Substitutions in a minibinder against an HxlR family regulator

The target is a bacterial transcriptional regulator of the HxlR family.

Target sequence: MSEPMTKQPANQAAAPAEDKRLKAQDKTYSSPMELTLEVVGGKWKSLLVYHLMEAPLRFSELRRQVPGITEKMLTQQLRELERDGIVSRTVFPEVPPRVEYVATEHGRTLKPVLEAMCHWGRHHWQQRTP

Starting binder sequence: SAKEEAEKGLMEYFDQFMKELKKLEKELAKAGKGKKAAVEEKIDKLYVQADKEYDKFEDTMEALDQ

Modelled complex:
């Protein structure tokens, strides 16, 4: 038995071209970007995940961090993030009881994406006010 | 005292909250696709109400400590 190959170059060239449309259940995606946007697309979800990566937050605390979001919209956004496995809820059995939201381990893998969005936003802002 | 009465009320609320949550979680586990969203909405409203009760209790206890 020969010694196995122990590594591949980390910066290997891009995979061969193939159909970039992704399929899930009954839906075909035009690119992996579309999948990302389903999870954190729109104004609210990426902002919510960004804040929840910094610390667990109660519903009211999170609402204050994202001015302009309504209670109904925040409720809906958090439900969708929980359904996608990005955010979870925890009830602490205290007196008074406390309910917190937190980014899951999977949700934390969005960190480089969200940081890139923040970096680009800062750079864009500087262009607007030279 | 007013503090003891507020704490008793919160404990009663918490018991009711946990019972309702467990009931709704069982309903969600058994729900078909067409009913999951309605049960999820009830659960979400329960959590939002709990957050409001948390703030209300904290405000009450702070006022009583003054």
């Amino acid at each position: 038995m020969s010694e196995p190959m122990t590594k591949q170059p980390a910066n290997q060239a891009a995979a061969p071209a193939e159909d970039k449309r992704l399929k899930a259940q009954d839906k075909t995606y035009s690119s992996p970007m579309e999948l990302t946007l389903e999870v954190v697309g729109g104004k609210w979800k990426s902002l919510l995940v960004y804040h929840l990566m910094e610390a667990p937050l109660r519903f009211s605390e999170l609402r204050r961090q994202v001015p302009g979001i309504t209670e109904k919209m925040l409720t809906q956004q958090l439900r969708e993030l929980e359904r996608d496995g990005i955010v979870s809820r925890t009830v602490f059995p205290e007196v008074p009881p406390r309910v917190e939201y937190v980014a899951t381990e999977h949700g934390r893998t969005l960190k480089p994406v969200l940081e890139a969005m923040c970096h680009w936003g800062r750079h864009h802002w500087q262009q607007r006010t030279p | 005292s007013a503090k003891e009465e507020a704490e008793k009320g919160l404990m009663e609320y918490f018991d009711q909250f946990m019972k309702e949550l467990k009931k709704l979680e069982k309903e969600l586990a058994k729900a078909g696709k067409g009913k999951k969203a309605a049960v999820e909405e009830k659960i979400d409203k329960l959590y939002v109400q709990a957050d409001k009760e948390y703030d209300k209790f904290e405000d009450t206890m702070e006022a009583l400590d003054q």

All structures here are modeled rather than measured, so every effect on binding should be read as a prediction.

The first candidate puts methionine in place of Ala50 on the binder's second helix, and the predicted effect is negative. The alanine only grazes target Val99, whereas methionine reaches target Pro96 and the binder shifts. Binder Asp55 gains a salt bridge to target Arg64, but Glu40 loses its bridge to target Arg83 and Phe17 leaves target Val91. The rearrangement apparently costs more than it returns.

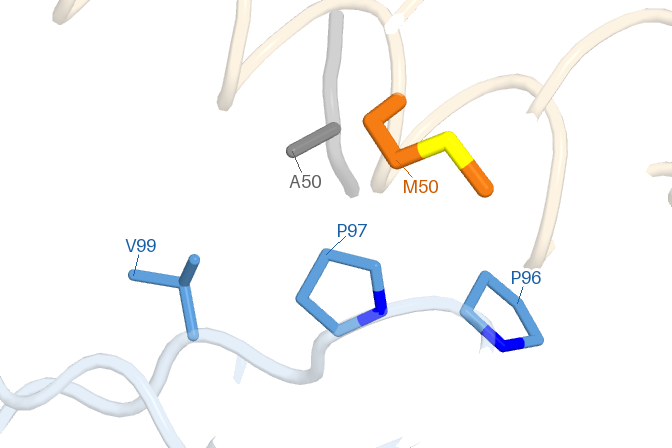
Methionine in place of Ala50, with the old side chain gray, the new one orange, and target Pro96, Pro97 and Val99 blue. Each close-up shows one of several predicted models, with close polar atoms joined by dashes; a bond that most other predictions lack is treated as absent in the text.

Proline in place of Lys52, again in the starting design, is predicted to destabilize the complex severely. The lysine forms a salt bridge with target Glu71, and the variant has no reliable placement on the target. Proline removes the charge and lacks the amide hydrogen a helix needs, so both the bridge and the second helix probably suffer.

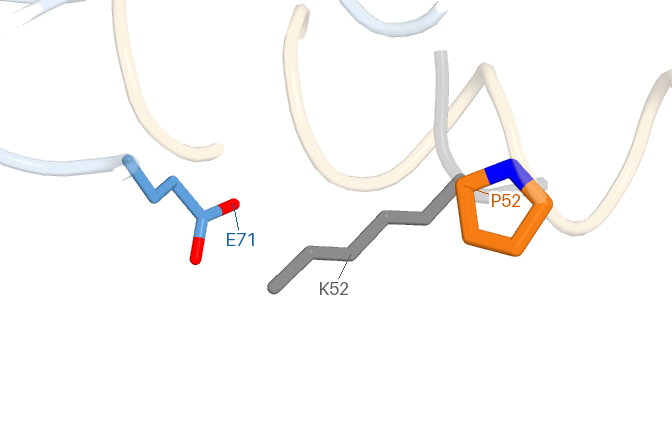
Proline in place of Lys52, with target Glu71.

Leucine in place of Asp51 is strongly disfavored by the calculation. This second-helix aspartate lies against target Arg58 and Phe59, pairs with the arginine's charge, and hydrogen bonds to target Ser60, including its backbone. Leucine is similar in size but can make none of those polar interactions, which may be why no convincing complex emerges.

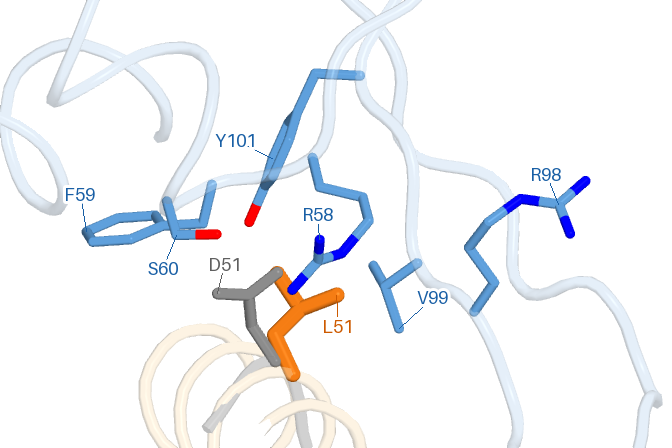
Leucine in place of Asp51, overlaid on the earlier design's pose, with target Arg58, Phe59 and Ser60.

Combining leucine in place of Asp51 with methionine in place of Lys52 is predicted to diminish binding greatly. The salt bridge to target Glu71 is now given up along with the polar network at target Arg58 and Ser60, and the binder's position is again uncertain. Leucine does comparable harm alone, so we learn only that methionine does not rescue it.

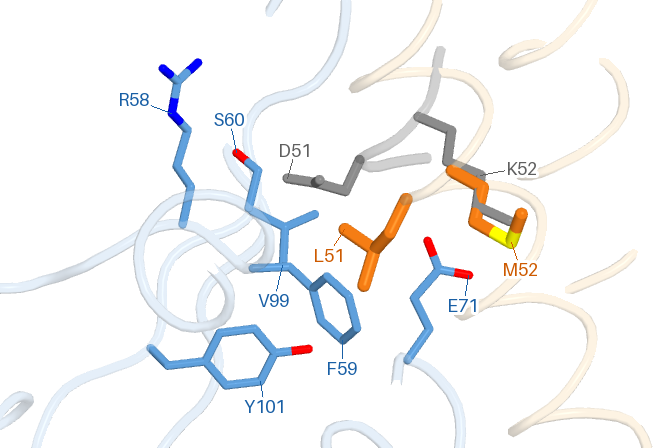
Leucine in place of Asp51 and methionine in place of Lys52, with target Arg58, Phe59, Ser60 and Glu71.

Farther along the second helix, threonine in place of Asp55 and phenylalanine in place of Glu58 have a strongly negative predicted effect. Binder Asp55 pairs with target Arg58, while binder Glu58 only brushes target Pro96. Removing acids beside an arginine-rich surface is a plausible cause, but the variant gives no dependable model and the substitutions cannot be separated.

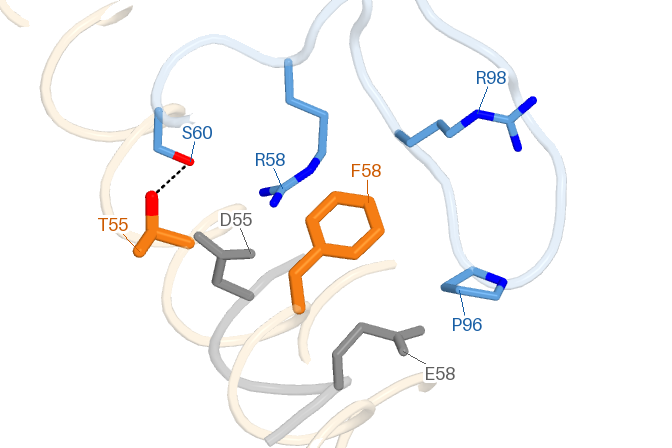
Threonine in place of Asp55 and phenylalanine in place of Glu58, with target Arg58, Ser60, Pro96 and Arg98.

The next candidate has tryptophan in place of Val48, which the calculation heavily disfavors. The valine sits midway along the second helix, against target Phe59 and Glu71. With tryptophan the binder finds no clear seat, suggesting that this spot suits a compact side chain better than a broad ring.

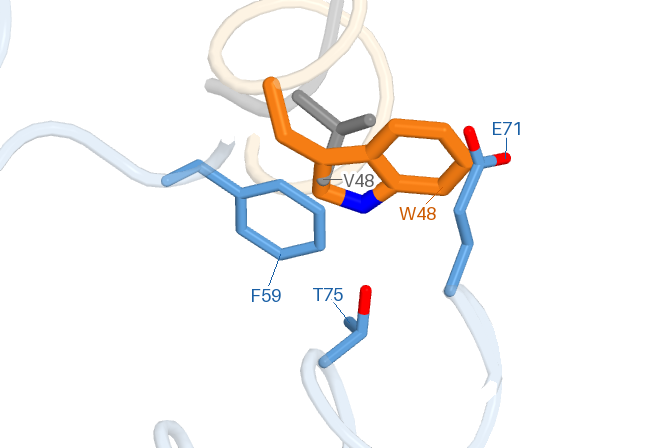
Tryptophan in place of Val48, with target Phe59, Glu71 and Thr75.

On the first helix, isoleucine in place of Glu7 is predicted to boost binding. Neither side chain touches the target consistently in this comparison, so direct contacts do not explain the gain. Binder Phe14 does pick up packing against target Glu94 and Val95, which hints at an indirect effect on how the helix meets that loop. Ile7 is carried forward in the best design so far.

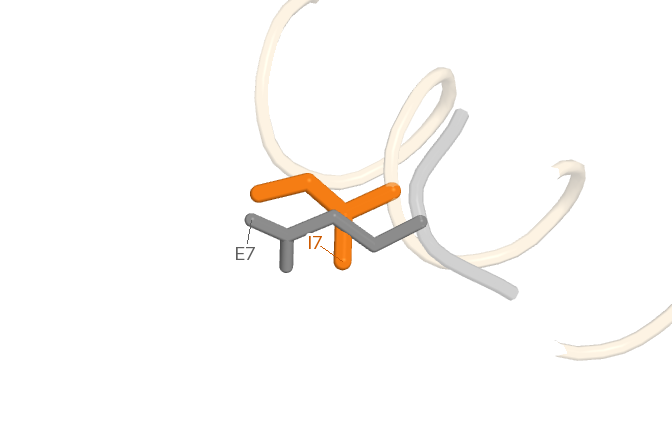
Isoleucine in place of Glu7, with no target residue near enough to be drawn.

Adding lysine in place of Glu41 and methionine in place of Ala50 is predicted to destabilize the complex greatly. Beforehand, Glu41 has no lasting target contact and Ala50 only skims target Pro97 and Val99; afterward, the binder cannot be placed with confidence. Methionine is already unfavorable in the starting design, and a charge reversal near the target's arginines may add to the cost, though this pair cannot establish that.

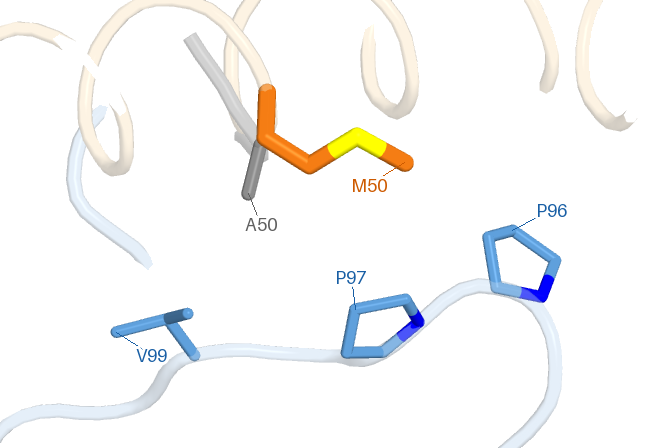
Methionine in place of Ala50, with target Pro96, Pro97 and Val99.

With threonine in place of Asp44 and glutamine in place of Lys52, the predicted effect is sharply negative. Asp44 rests on target Thr75 and Arg79 and forms salt bridges with Arg79 and Arg89, while Lys52 pairs with target Glu71. Both replacements are polar but neutral, and no well-defined complex results. Lost charge pairing is the likely reason, although each site's share is unknown.

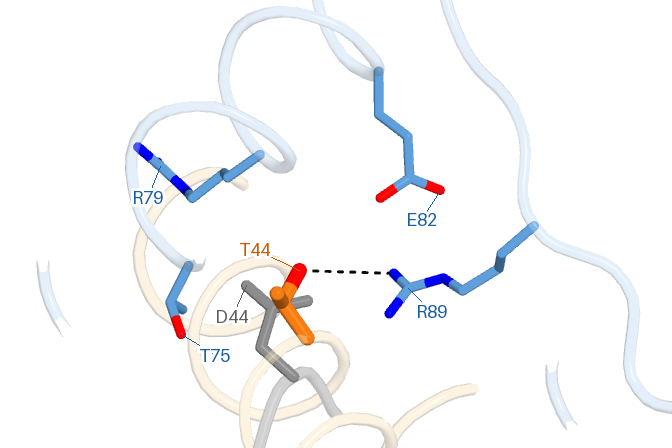
Threonine in place of Asp44, with target Thr75, Arg79, Glu82 and Arg89.

Tryptophan in place of Asp51, together with aspartate in place of Glu58, is strongly disfavored by the calculation. Binder Glu58 has no persistent partner at this stage and its replacement keeps the charge. Suspicion therefore falls on tryptophan, which, like leucine, cannot reproduce the carboxylate's interactions with target Arg58 and Ser60. The modeled arrangement is too uncertain to confirm this.

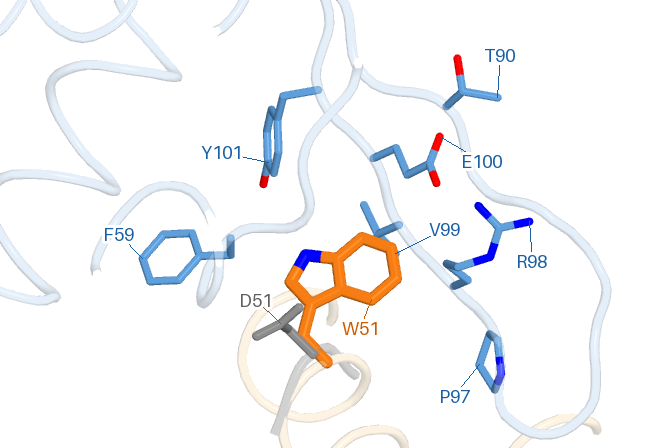
Tryptophan in place of Asp51, overlaid on the earlier design's pose, with target Phe59, Arg98, Val99 and Tyr101.

A candidate with phenylalanine in place of both Tyr47 and Ala50 is predicted to stabilize the complex. Phe47 keeps the packing against target Arg89 and Val99 but lets go of Val91, and Phe50 lies against target Val99, which alanine scarcely reaches. Elsewhere, binder Met11 gains target Pro97, binder Glu58 pairs with target Arg58, and binder Phe14 trades target Pro93 and Glu94 for Val91.

A rigid ring at position 50 may cover this nonpolar strand surface in a way that methionine does not, but neither substitution is tested alone. Both enter the best design so far.

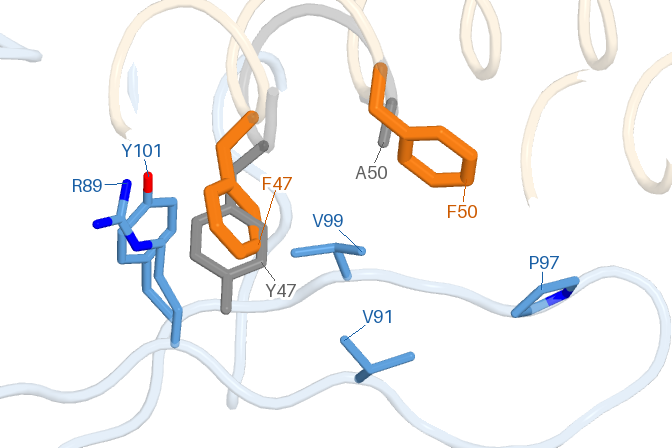
Phenylalanine in place of Tyr47 and of Ala50, with target Arg89, Val91, Pro97 and Val99.

Phenylalanine in place of Val48 is predicted to diminish binding steeply. The ring meets target Phe59 and Glu71 just as valine does, but binder Lys52 loses its salt bridge to that glutamate. Taken with the tryptophan result, this suggests that bulk at position 48 disturbs neighboring interactions even when its own contacts survive.

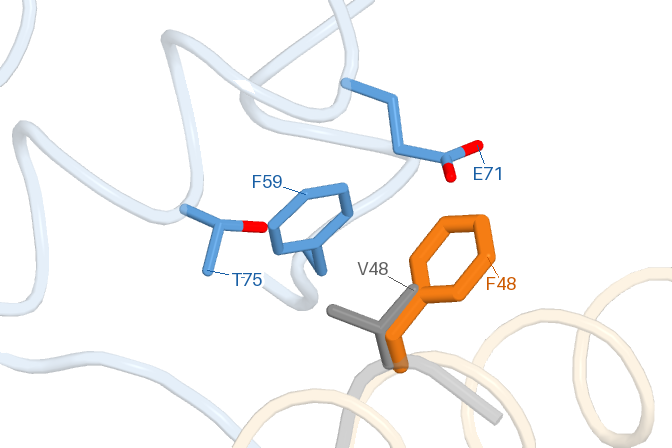
Phenylalanine in place of Val48, with target Phe59, Glu71 and Thr75.

For histidine in place of Phe47, the predicted effect is essentially neutral. Histidine stays against target Arg89 and adds a hydrogen bond to it, while giving up contact with target Val99. The polar gain seems to offset the lost packing, and the best design so far keeps Phe47.

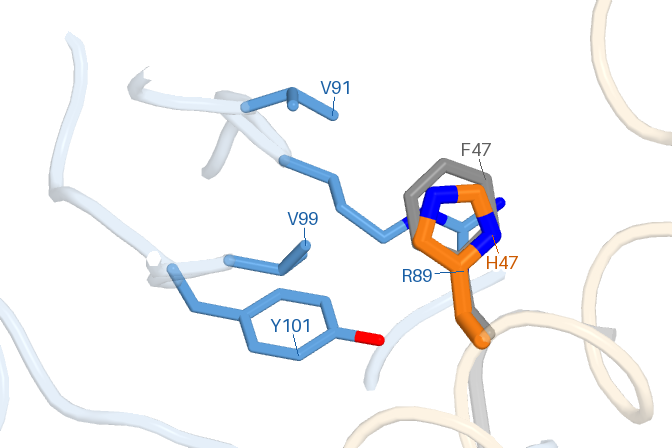
Histidine in place of Phe47, with target Arg89, Val91, Val99 and Tyr101.

Tyrosine in place of both Phe14 and Phe47 is favored by the calculation. On the first helix, Tyr14 holds on to target Pro97 but loses Val91, while the restored Tyr47 touches target Arg89 and Val99 as phenylalanine does. Neither hydroxyl shows a new hydrogen bond to the target, so the contacts leave the gain unexplained. Both tyrosines are carried forward alongside Ile7 and Phe50.

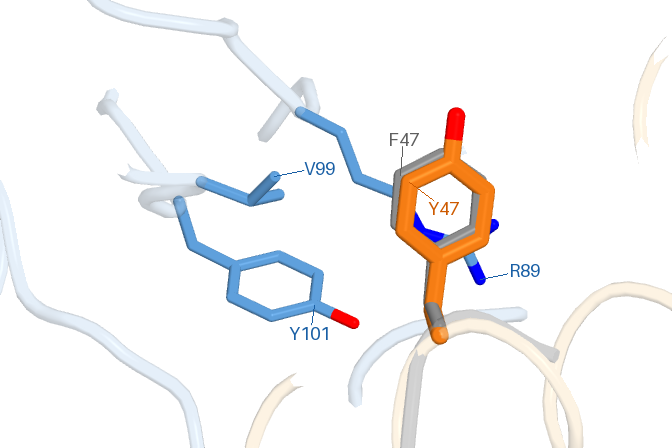
Tyrosine in place of Phe47, with target Arg89, Val99 and Tyr101.

Lysine in place of Leu10 has a large negative predicted effect. Either side chain reaches target Pro96 from the first helix, but with lysine, binder Ile7 loses the contact it now has with that proline. Binder Glu58 also loses a salt bridge to target Arg98, though it escapes the like charge of target Glu61. A charged group probably fits poorly in the nonpolar cluster around this loop.

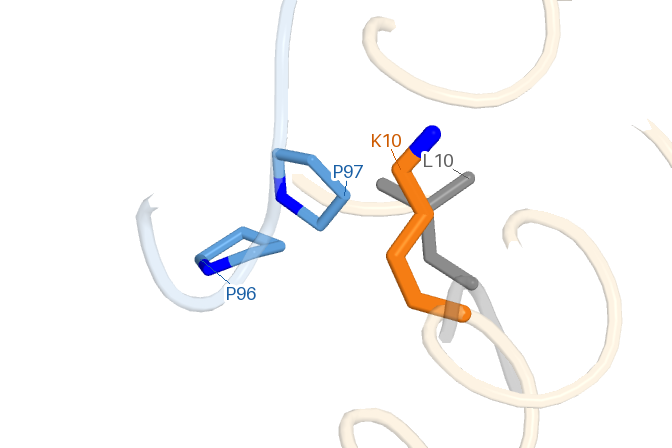
Lysine in place of Leu10, with target Pro96 and Pro97.

Asparagine in place of Asp51 with arginine in place of Lys52 is predicted to destabilize the complex substantially. Arg52 preserves the salt bridge to target Glu71. Asn51 still touches target Phe59, but leaves target Arg58 and Ser60 and hydrogen bonds to Thr75 instead. The binder shifts, and its Asp44 loses the bridge to target Arg89. The pair does not isolate a cause, but it agrees with the other variants in suggesting that position 51 needs its charge.

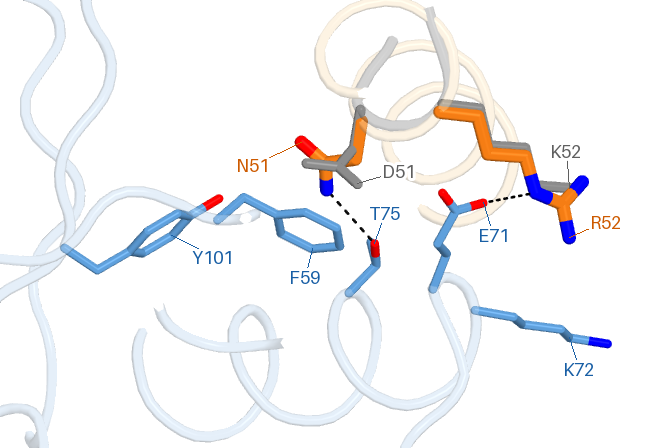
Asparagine in place of Asp51 and arginine in place of Lys52, with the old binder overlaid on the new pose beside target Phe59, Glu71, Lys72 and Thr75.

Glycine in place of Asp55 is predicted to diminish binding greatly. The aspartate bridges target Arg58 and Arg64, whereas glycine makes only glancing contact with target Arg63. Again the binder moves, and its Asp44 exchanges target Arg89 for Arg83. The lost charge probably matters, since the candidate containing threonine here also fares badly, and glycine may loosen the helix as well.

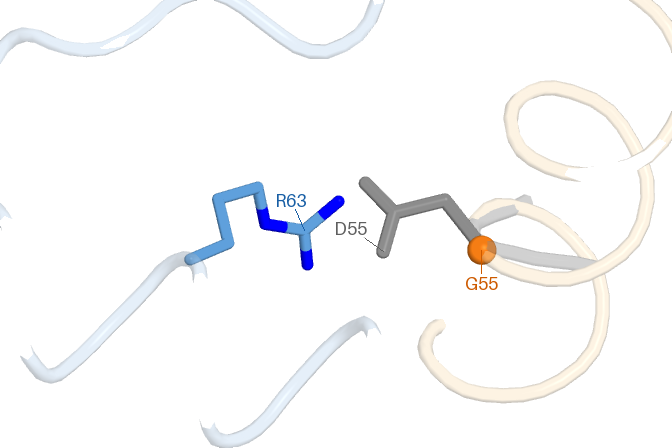
Glycine in place of Asp55, with the old binder overlaid on the new pose beside target Arg63.

The best design overall has isoleucine in place of Glu7, tyrosine in place of Phe14 and phenylalanine in place of Ala50, with position 47 back at its original tyrosine. The calculation favors it over the start by a wide margin and models its interface with confidence.

Final binder sequence: SAKEEAIKGLMEYYDQFMKELKKLEKELAKAGKGKKAAVEEKIDKLYVQFDKEYDKFEDTMEALDQ

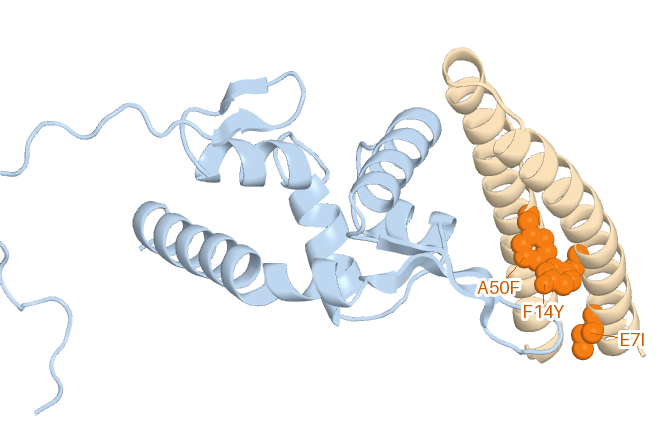
The whole final complex, with the target pale blue, the binder pale orange and the side chains that differ from the start as orange spheres.

Against this target, the predictions favor a second helix whose charges complement the surface it meets. Binder Asp51 appears central, pairing with target Arg58 and hydrogen bonding along the stretch from Arg58 to Ser60. Around it, Asp55 engages target Arg58 and Arg64, Asp44 engages target Arg79 and Arg89, Glu40 meets target Arg83, and Lys52 answers target Glu71.

They also favor well-sized nonpolar packing: a compact valine at binder position 48 against target Phe59, a ring at 47 against target Arg89, and, in the combinations tried, phenylalanine at 50 over target Val99. Binder Ile7, Leu10, Met11, Tyr14 and Phe57 supply hydrophobic or aromatic cover for the target loop at Pro96 and Pro97, while binder Tyr54 lies against target Arg58 and Arg98.

The predictions argue against replacing binder Asp51, stripping charge from the neighboring salt bridges, or putting proline or glycine into that stretch of helix. They likewise disfavor a large ring at position 48, methionine at 50 and lysine at 10.